# Side-chain chemistry at an antibody interface with PqqD

The site considered here on PqqD, the peptide chaperone of pyrroloquinoline quinone biosynthesis from Alphaproteobacteria, mixes aromatic and aliphatic side chains with amides and charged groups. An antibody Fv must cover this nonpolar surface while compensating the polar groups it removes from water.

Target sequence: MTALRERAVVSLRSVPSLPKHVRIQYDPLRQAFAVLSPEKIFWPNDVSLDILRRCDGRSTVGDIIAGLAADYEAEQEAVATDVIAFLQEWSDKLLVRL

Starting Fv: VH: QVQLVQSGAEVKKPGASVKVSCKASGYTSYDYTVHWVRQAPGQGLEWMGRIDTLIGAAKYAPRLQDRVTMTRDTSTSTVYMELSSLRSEDTAVYYCARDDDASSSSPINTDYWGQGTTVTVSS VL: DVVMTQSPLSLPVTLGQPASISCKSSQSVVDKYGAIHLNWFQQRPGQSPRRLIYKAKLRDSGVPDRFSGSGSGTDFTLKISRVEAEDVGVYYCMQGGTTPDTFGQGTRLEIK

Predicted complex (target, then binder):
Amino acid sequence: MTALRERAVVSLRSVPSLPKHVRIQYDPLRQAFAVLSPEKIFWPNDVSLDILRRCDGRSTVGDIIAGLAADYEAEQEAVATDVIAFLQEWSDKLLVRL
Amino acid sequence: QVQLVQSGAEVKKPGASVKVSCKASGYTSYDYTVHWVRQAPGQGLEWMGRIDTLIGAAKYAPRLQDRVTMTRDTSTSTVYMELSSLRSEDTAVYYCARDDDASSSSPINTDYWGQGTTVTVSS
Amino acid sequence: DVVMTQSPLSLPVTLGQPASISCKSSQSVVDKYGAIHLNWFQQRPGQSPRRLIYKAKLRDSGVPDRFSGSGSGTDFTLKISRVEAEDVGVYYCMQGGTTPDTFGQGTRLEIK
């Protein structure tokens, strides 16, 4: 019997990763990356994909925000707000482990 | 169904600035890209830049980067393009365009274009 | 900047006949993952542009199947298998693989 999963809340110290049942895969026919899960296939845009790729189980959310802000030359406060909201949504869907 | 509605026509003098809005109606998400493209009278299309609305990141055409700023307001589903130090050669129709990403489960996309905003720069 | 060169620039076509438009890029428009960042747009008289083809060969939603795109690397073709009256307009290729994104000069399709 599997225990019910407690809701994880994103924080700057969270270390996100992709669960074993979730993977990023290139589809050469569609020329796009898919996020594959048992129930659904997702087709994230470039920025969402970059966030998910940084979910390597070793980087904190704070590290991810800082890296994205630097790479995109974007304001760190705005990046933080949006990345936290994004990761919370994907964690709630069991597509990201915190 | 996403629709893009742009702000109305503008008449400006050289040296002024113009700020054009592009508001999305219908389903909205945080996760899309808006491009700005302009077309001078009788001419082809010129890409001005793009903004990713998820984190507000923008990239500009190098020829315009000193004069153009693109911003977004996620609470109103609106993006803005501001062009400063206007010259007569900036007279054009300005378009916003976005890819439809309303369904993350489908790779088939439809782009959406605003109706265009005419900016006339004359002395 | 990547230069996009279209030919022909003017294309008179008889109704019901095929049409073909060439687009050549000054460098490859393929990204590091192998995706081809080549788009085709149609602009009917007095209207905003509309995307027909993305990723060189994928049709946008709602685009009739008489439109097809092909090519790789630097050489691309848009084909219309049977030209209809509503196809009158200017057609543009565009690359998005290297900033700045750049358009071809446009090809004006007319019914003769």

All structures here are computed rather than measured, so every effect on binding is a prediction. Binder residues are marked HC (heavy chain) or LC (light chain), and unmarked residues belong to PqqD. Numbering is sequential along each chain and follows no antibody scheme. The starting Fv is the first lead.

## 1. Variant in CDR-L2

LC K55S is predicted to diminish binding sharply. LC Lys55 lies against the target's Gln31 and hydrogen-bonds with it, involving the backbones of both residues. Serine is probably too short to sustain this arrangement, although the variant yields no reliable bound model to inspect.

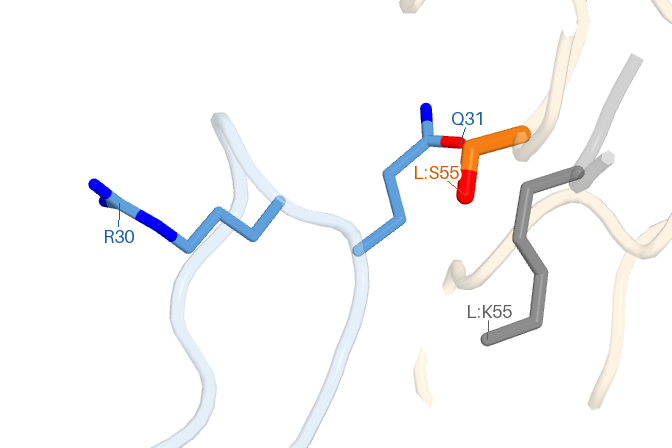
LC K55S is shown near target Arg30 and Gln31, with the old side chain gray, the new one orange and target residues blue. In every panel, a dashed line is a polar contact in that particular model; a bond that most other predictions lack is treated as absent in the text.

## 2. Variant in CDR-H2 and CDR-H3

HC T53Y/S106W/P107V greatly underperforms the starting Fv in silico. HC Pro107 in CDR-H3 rests on Arg30 and Trp43, whereas valine reaches only Trp43. Neither new aromatic ring finds a lasting partner. Elsewhere, HC Asp31 loses its hydrogen bond to Ser48 and HC Leu54 leaves Val47, suggesting that the replacements together unsettle the heavy-chain loops.

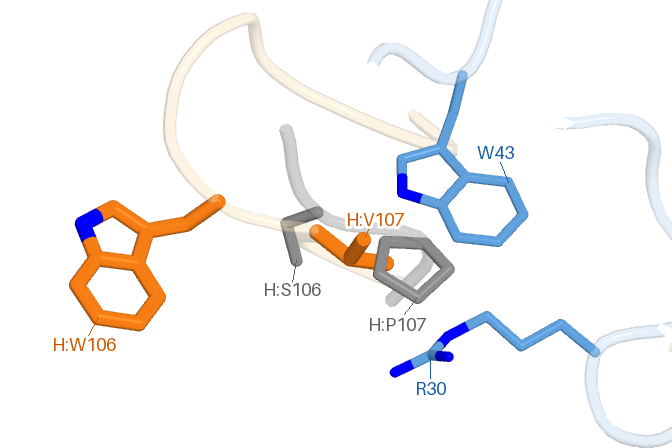
HC S106W/P107V is shown with target Arg30 and Trp43.

## 3. Variant in CDR-H2, CDR-H3 and CDR-L2

Combining HC L54H/S104V with LC K55T is predicted to diminish binding severely. The original residues contact Val47, Phe42 and Gln31, respectively, but the variant cannot be placed on the target with confidence. Losing LC Lys55 could suffice, given variant 1, though the other replacements may contribute.

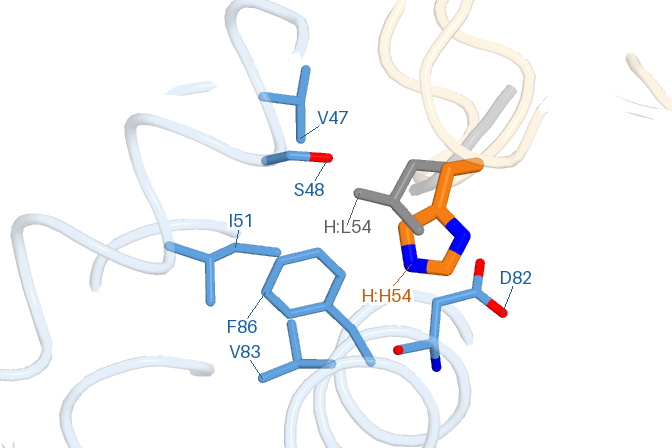
HC L54H is overlaid on the earlier design's pose, near target Val47, Ile51, Asp82 and Phe86.

## 4. Variant in CDR-H2

HC D52F outperforms the starting Fv in silico and becomes the current lead. Aspartate holds a charge against the nonpolar Val47. Phenylalanine keeps that contact and also reaches Tyr72. The ring plausibly suits this helical patch because it covers more hydrophobic surface without the cost of stripping water from a carboxylate.

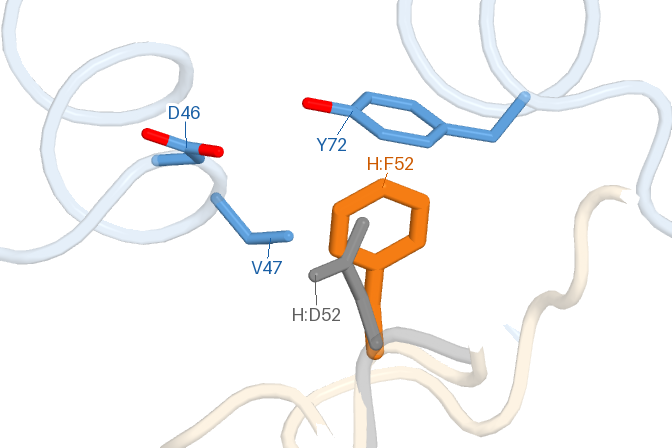
HC D52F is shown with target Asp46, Val47 and Tyr72.

## 5. Variant in CDR-H1 and CDR-H3

HC D31N/A102G/S103E roughly matches the current lead in silico and is not adopted. In CDR-H1, asparagine preserves the side-chain hydrogen bonds of HC Asp31 to Asn45 and Ser48, though the backbone bond and packing with Asn45 lapse. Both CDR-H3 positions remain peripheral. A negative charge at HC 31 thus appears dispensable in this combination.

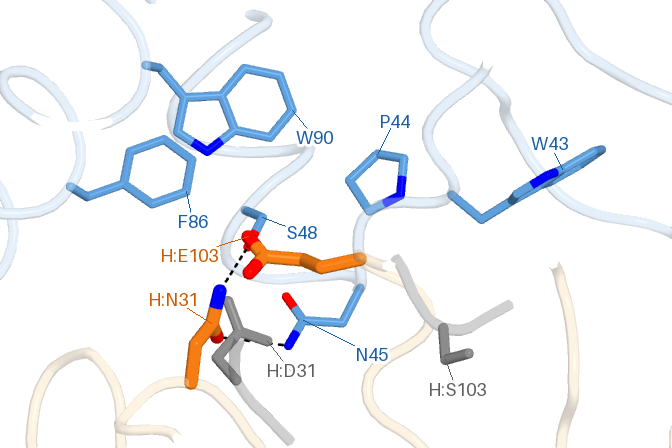
HC D31N/S103E is shown with target Trp43, Asn45, Ser48, Phe86 and Trp90.

## 6. Variant in CDR-L1 and CDR-L2

LC G34K/K57Y/L58E underperforms the current lead in silico. LC Leu58 in CDR-L2 leans on Arg30; glutamate forms no salt bridge in its place and only grazes Leu29. The other replacements stay marginal, while the backbone of LC Ala35 loses its hydrogen bond to Tyr26. Either loss could account for the decline.

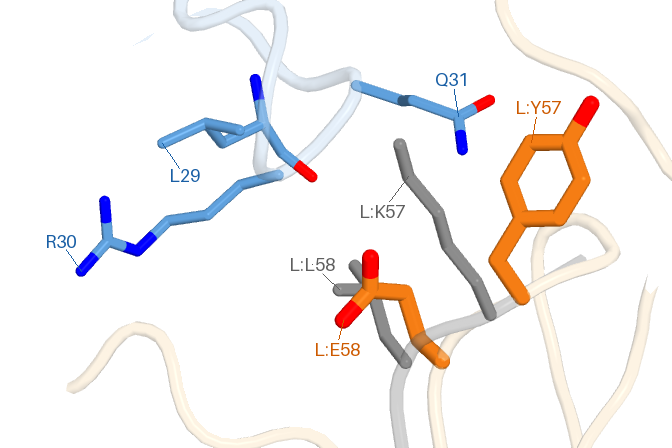
LC K57Y/L58E is shown with target Leu29, Arg30 and Gln31.

## 7. Variant in CDR-H1

The single replacement HC D31E is predicted to diminish binding. The backbone hydrogen bond to Asn45 survives, but the side-chain bonds to Asn45 and Ser48 disappear, and LC Tyr33 loses a contact with Arg53. The extra methylene apparently carries the carboxylate past its partners, leaving it near the like charge of Glu89.

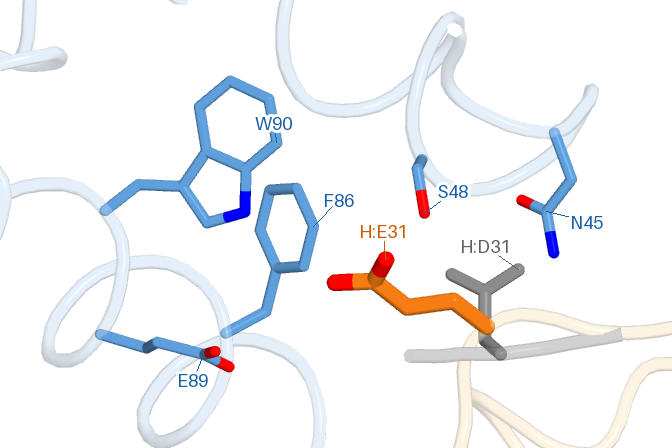
HC D31E is shown with target Asn45, Ser48 and Glu89.

## 8. Variant in CDR-H2, CDR-H3 and CDR-L2

HC A57Y/A102S with LC L58I underperforms the current lead in silico. HC Tyr57 still meets Tyr72, LC Ile58 still meets Arg30, and HC Ser102 only brushes Asn45. HC Phe52, however, loses Tyr72, while HC Leu54 and HC Ile55 gain contacts around Asp82. The bulkier tyrosine may shift CDR-H2 unfavorably, but its effect is not isolated.

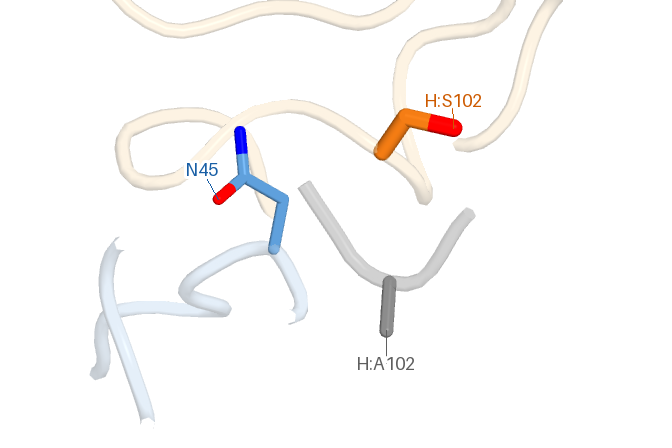
HC A102S is shown near target Asn45, with the old binder overlaid on the new pose.

## 9. Variant in CDR-H1 and CDR-H2

HC Y30F/F52P/A58S is predicted to diminish binding greatly. Proline gives up the contacts of HC Phe52 with Val47 and Tyr72, a likely cost given variant 4. In CDR-H1, removing the hydroxyl of HC Tyr30 ends its hydrogen bond to Glu89. HC Ser58 finds no partner, and the hydrogen bonds to Ser48 and Tyr26 vanish. New contacts from HC Ile55 evidently do not compensate.

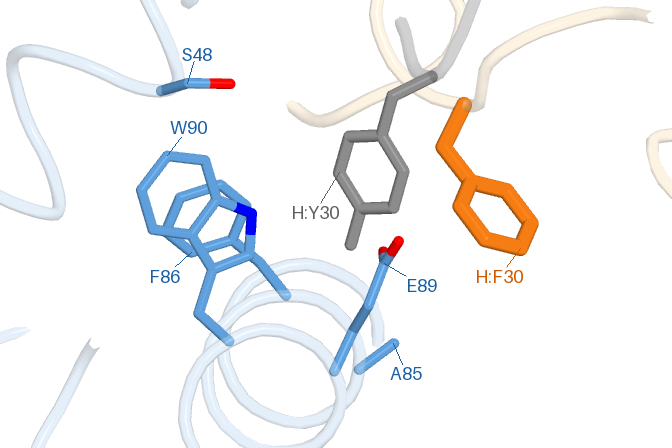
HC Y30F is shown with target Ser48, Phe86 and Glu89.

## 10. Variant in CDR-H1

With HC Y30T, predicted binding is essentially unchanged, and the current lead stays. Threonine gives up both the tyrosine's packing against Phe86 and its hydrogen bond to Glu89, while LC Ala35 gains contact with Gln31. The contacts do not readily explain this tolerance; the tyrosine may contribute little overall.

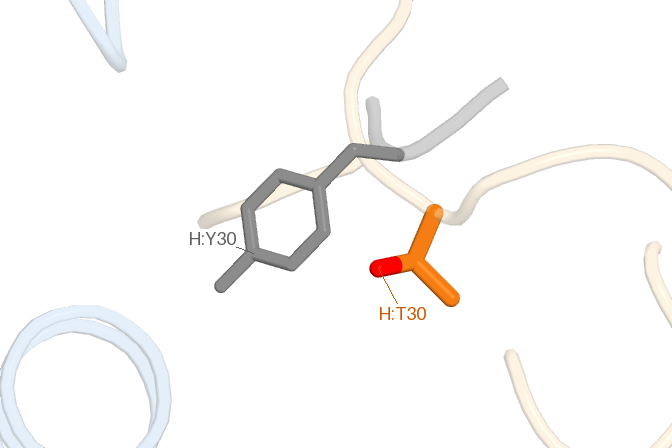
HC Y30T is shown with the old binder overlaid on the new pose and no target residue near enough to draw.

## 11. Variant in CDR-H2, CDR-L1 and CDR-L2

HC A57W with LC Y33W/K55Q underperforms the current lead in silico by a wide margin. In the lead, HC Ala57 meets Tyr72, LC Tyr33 lies against Tyr26, Phe33 and Arg53, and LC Lys55 holds Gln31. No dependable complex emerges for the variant. This echoes the earlier replacements of LC Lys55, although crowding by the tryptophans is also possible.

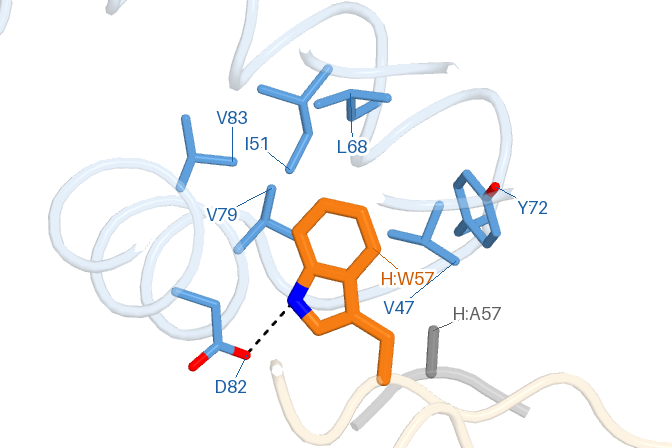
HC A57W is shown with target Val47, Leu68, Tyr72 and Val79.

## 12. Variant in CDR-L1

LC Y33V performs on a par with the current lead in silico and is not carried forward. Valine loses Arg53 but retains the target's strand residues Tyr26 and Phe33. A small hydrophobic side chain seems sufficient against these rings.

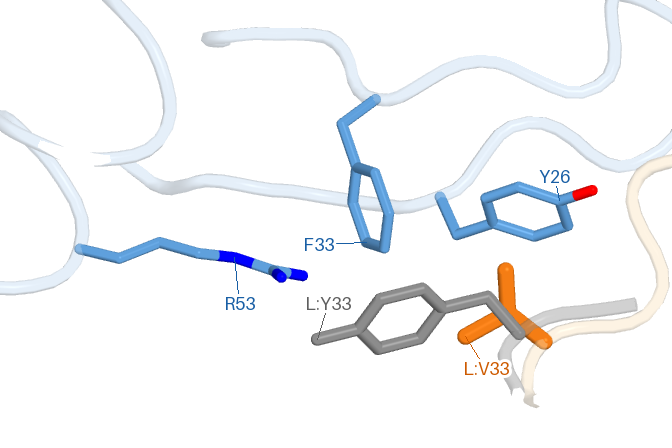
LC Y33V is shown with target Tyr26, Phe33 and Arg53.

## 13. Variant in CDR-H1 and CDR-H3

HC Y30K/S106T/P107L is predicted to boost binding, and these replacements join HC D52F in the current lead. HC Lys30 trades the tyrosine's Phe86 contact and Glu89 hydrogen bond for a salt bridge with Glu89. In CDR-H3, HC Leu107 keeps proline's partners, Arg30 and Trp43, while HC Thr106 makes no persistent contact. Charge pairing and a more adaptable nonpolar side chain may both help, but their shares cannot be separated.

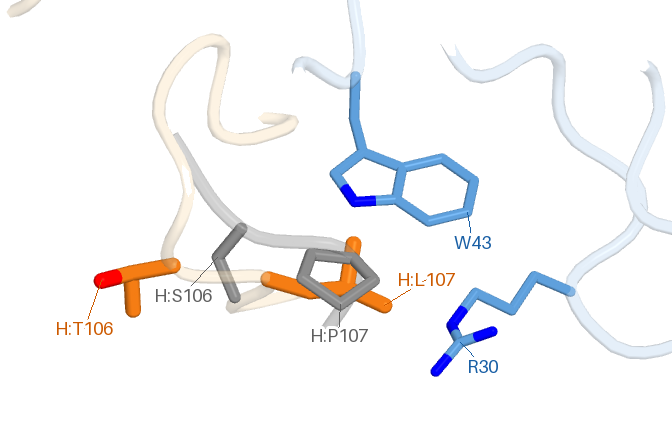
HC S106T/P107L is shown with target Arg30 and Trp43.

## 14. Variant in CDR-H1 and CDR-H3

Against the new lead, HC D31N/D101E/L107E underperforms in silico. HC Asn31 still bonds to Asn45 and Ser48, and HC Glu101 gains a hydrogen bond to Ser48. HC Glu107, however, disengages from Arg30 and Trp43. Because asparagine is tolerated in variant 5, the lost leucine packing is a likelier cause.

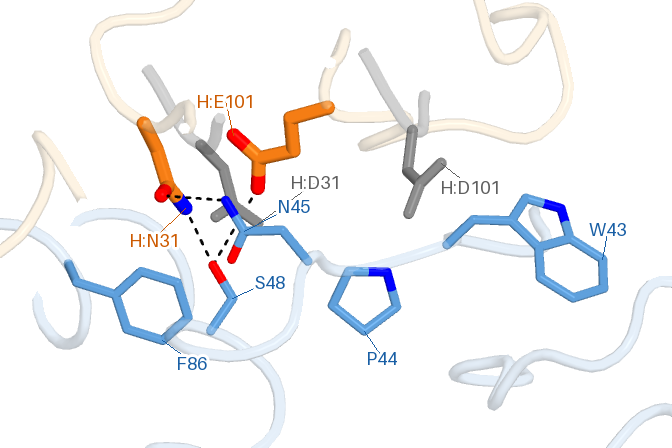
HC D31N/D101E is shown with target Trp43, Asn45 and Ser48.

## 15. Variant in CDR-H1 and CDR-L1

Together, HC D31P/T33I and LC I36L are predicted to diminish binding steeply. Proline, lacking both a backbone NH and a polar side chain, merely skims Asn45 and Ser48 where aspartate hydrogen-bonds to them. This is plausibly the main cost, though LC Ala35 also loses its bond to Tyr26. HC 33 remains unengaged, and LC Leu36 preserves the backbone bond to Gln31.

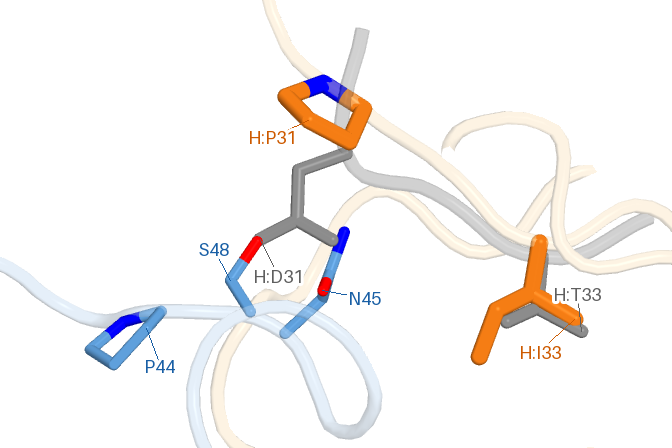
HC D31P/T33I is shown with target Pro44, Asn45 and Ser48.

## 16. Variant in CDR-H1 and CDR-H3

HC D31N/S105E/L107D underperforms the current lead in silico. HC Asn31 keeps side-chain bonds to Asn45 and Ser48, HC 105 stays at the fringe of Ile41, and LC Tyr33 loses a hydrogen bond to Arg53. HC Asp107 abandons Arg30 and Trp43, again suggesting that this spot prefers nonpolar contact despite the arginine's charge.

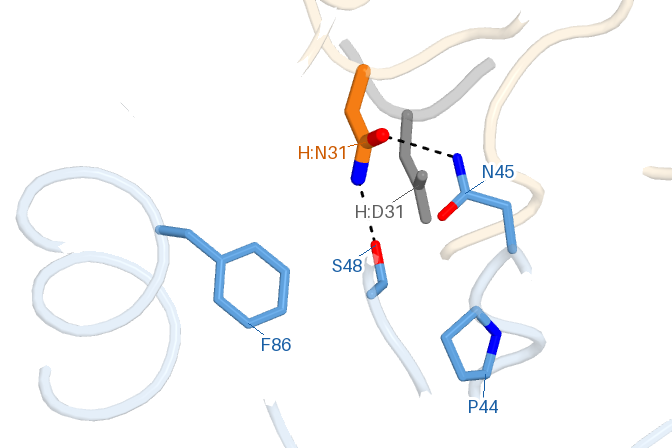
HC D31N is shown with target Pro44, Asn45, Ser48 and Phe86.

## The resulting design and what PqqD favors

The best design is variant 13, which carries HC Y30K/D52F/S106T/P107L. It far outperforms the starting Fv in silico, and its interface is modelled with confidence.

Final Fv: VH: QVQLVQSGAEVKKPGASVKVSCKASGYTSKDYTVHWVRQAPGQGLEWMGRIFTLIGAAKYAPRLQDRVTMTRDTSTSTVYMELSSLRSEDTAVYYCARDDDASSSTLINTDYWGQGTTVTVSS VL: DVVMTQSPLSLPVTLGQPASISCKSSQSVVDKYGAIHLNWFQQRPGQSPRRLIYKAKLRDSGVPDRFSGSGSGTDFTLKISRVEAEDVGVYYCMQGGTTPDTFGQGTRLEIK

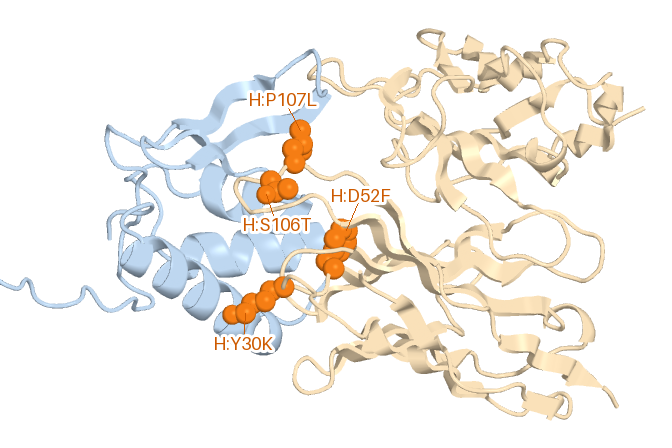
The final complex is shown with the target pale blue, the binder pale orange and side chains that differ from the start as orange spheres.

The predictions favor a hydrophobic CDR-H2 over Val47 and Tyr72, with phenylalanine at HC 52 as the only gain traced to a single replacement. HC Leu54, HC Ile55 and a small HC Ala57 complete that surface, and framework HC Arg72 pairs with Asp82. Lysine at HC 30, facing Glu89, and leucine at HC 107, against Arg30 and Trp43, are favored as part of one combination.

At the polar positions, the models favor a short hydrogen-bonding residue at HC 31 for Asn45 and Ser48, namely aspartate or possibly asparagine, and lysine at LC 55 for Gln31. They also favor keeping the LC Ala35 backbone bond to Tyr26 and an aliphatic LC 58 against Arg30, while LC 33 accepts tyrosine or valine.

The clearest predicted liabilities are shortening LC Lys55 to serine and lengthening HC Asp31 to glutamate. Combined variants also argue against proline at HC 31 or HC 52, large rings at HC 57, and acidic residues at HC 107 or LC 58, which give up packing against Arg30 without gaining a salt bridge.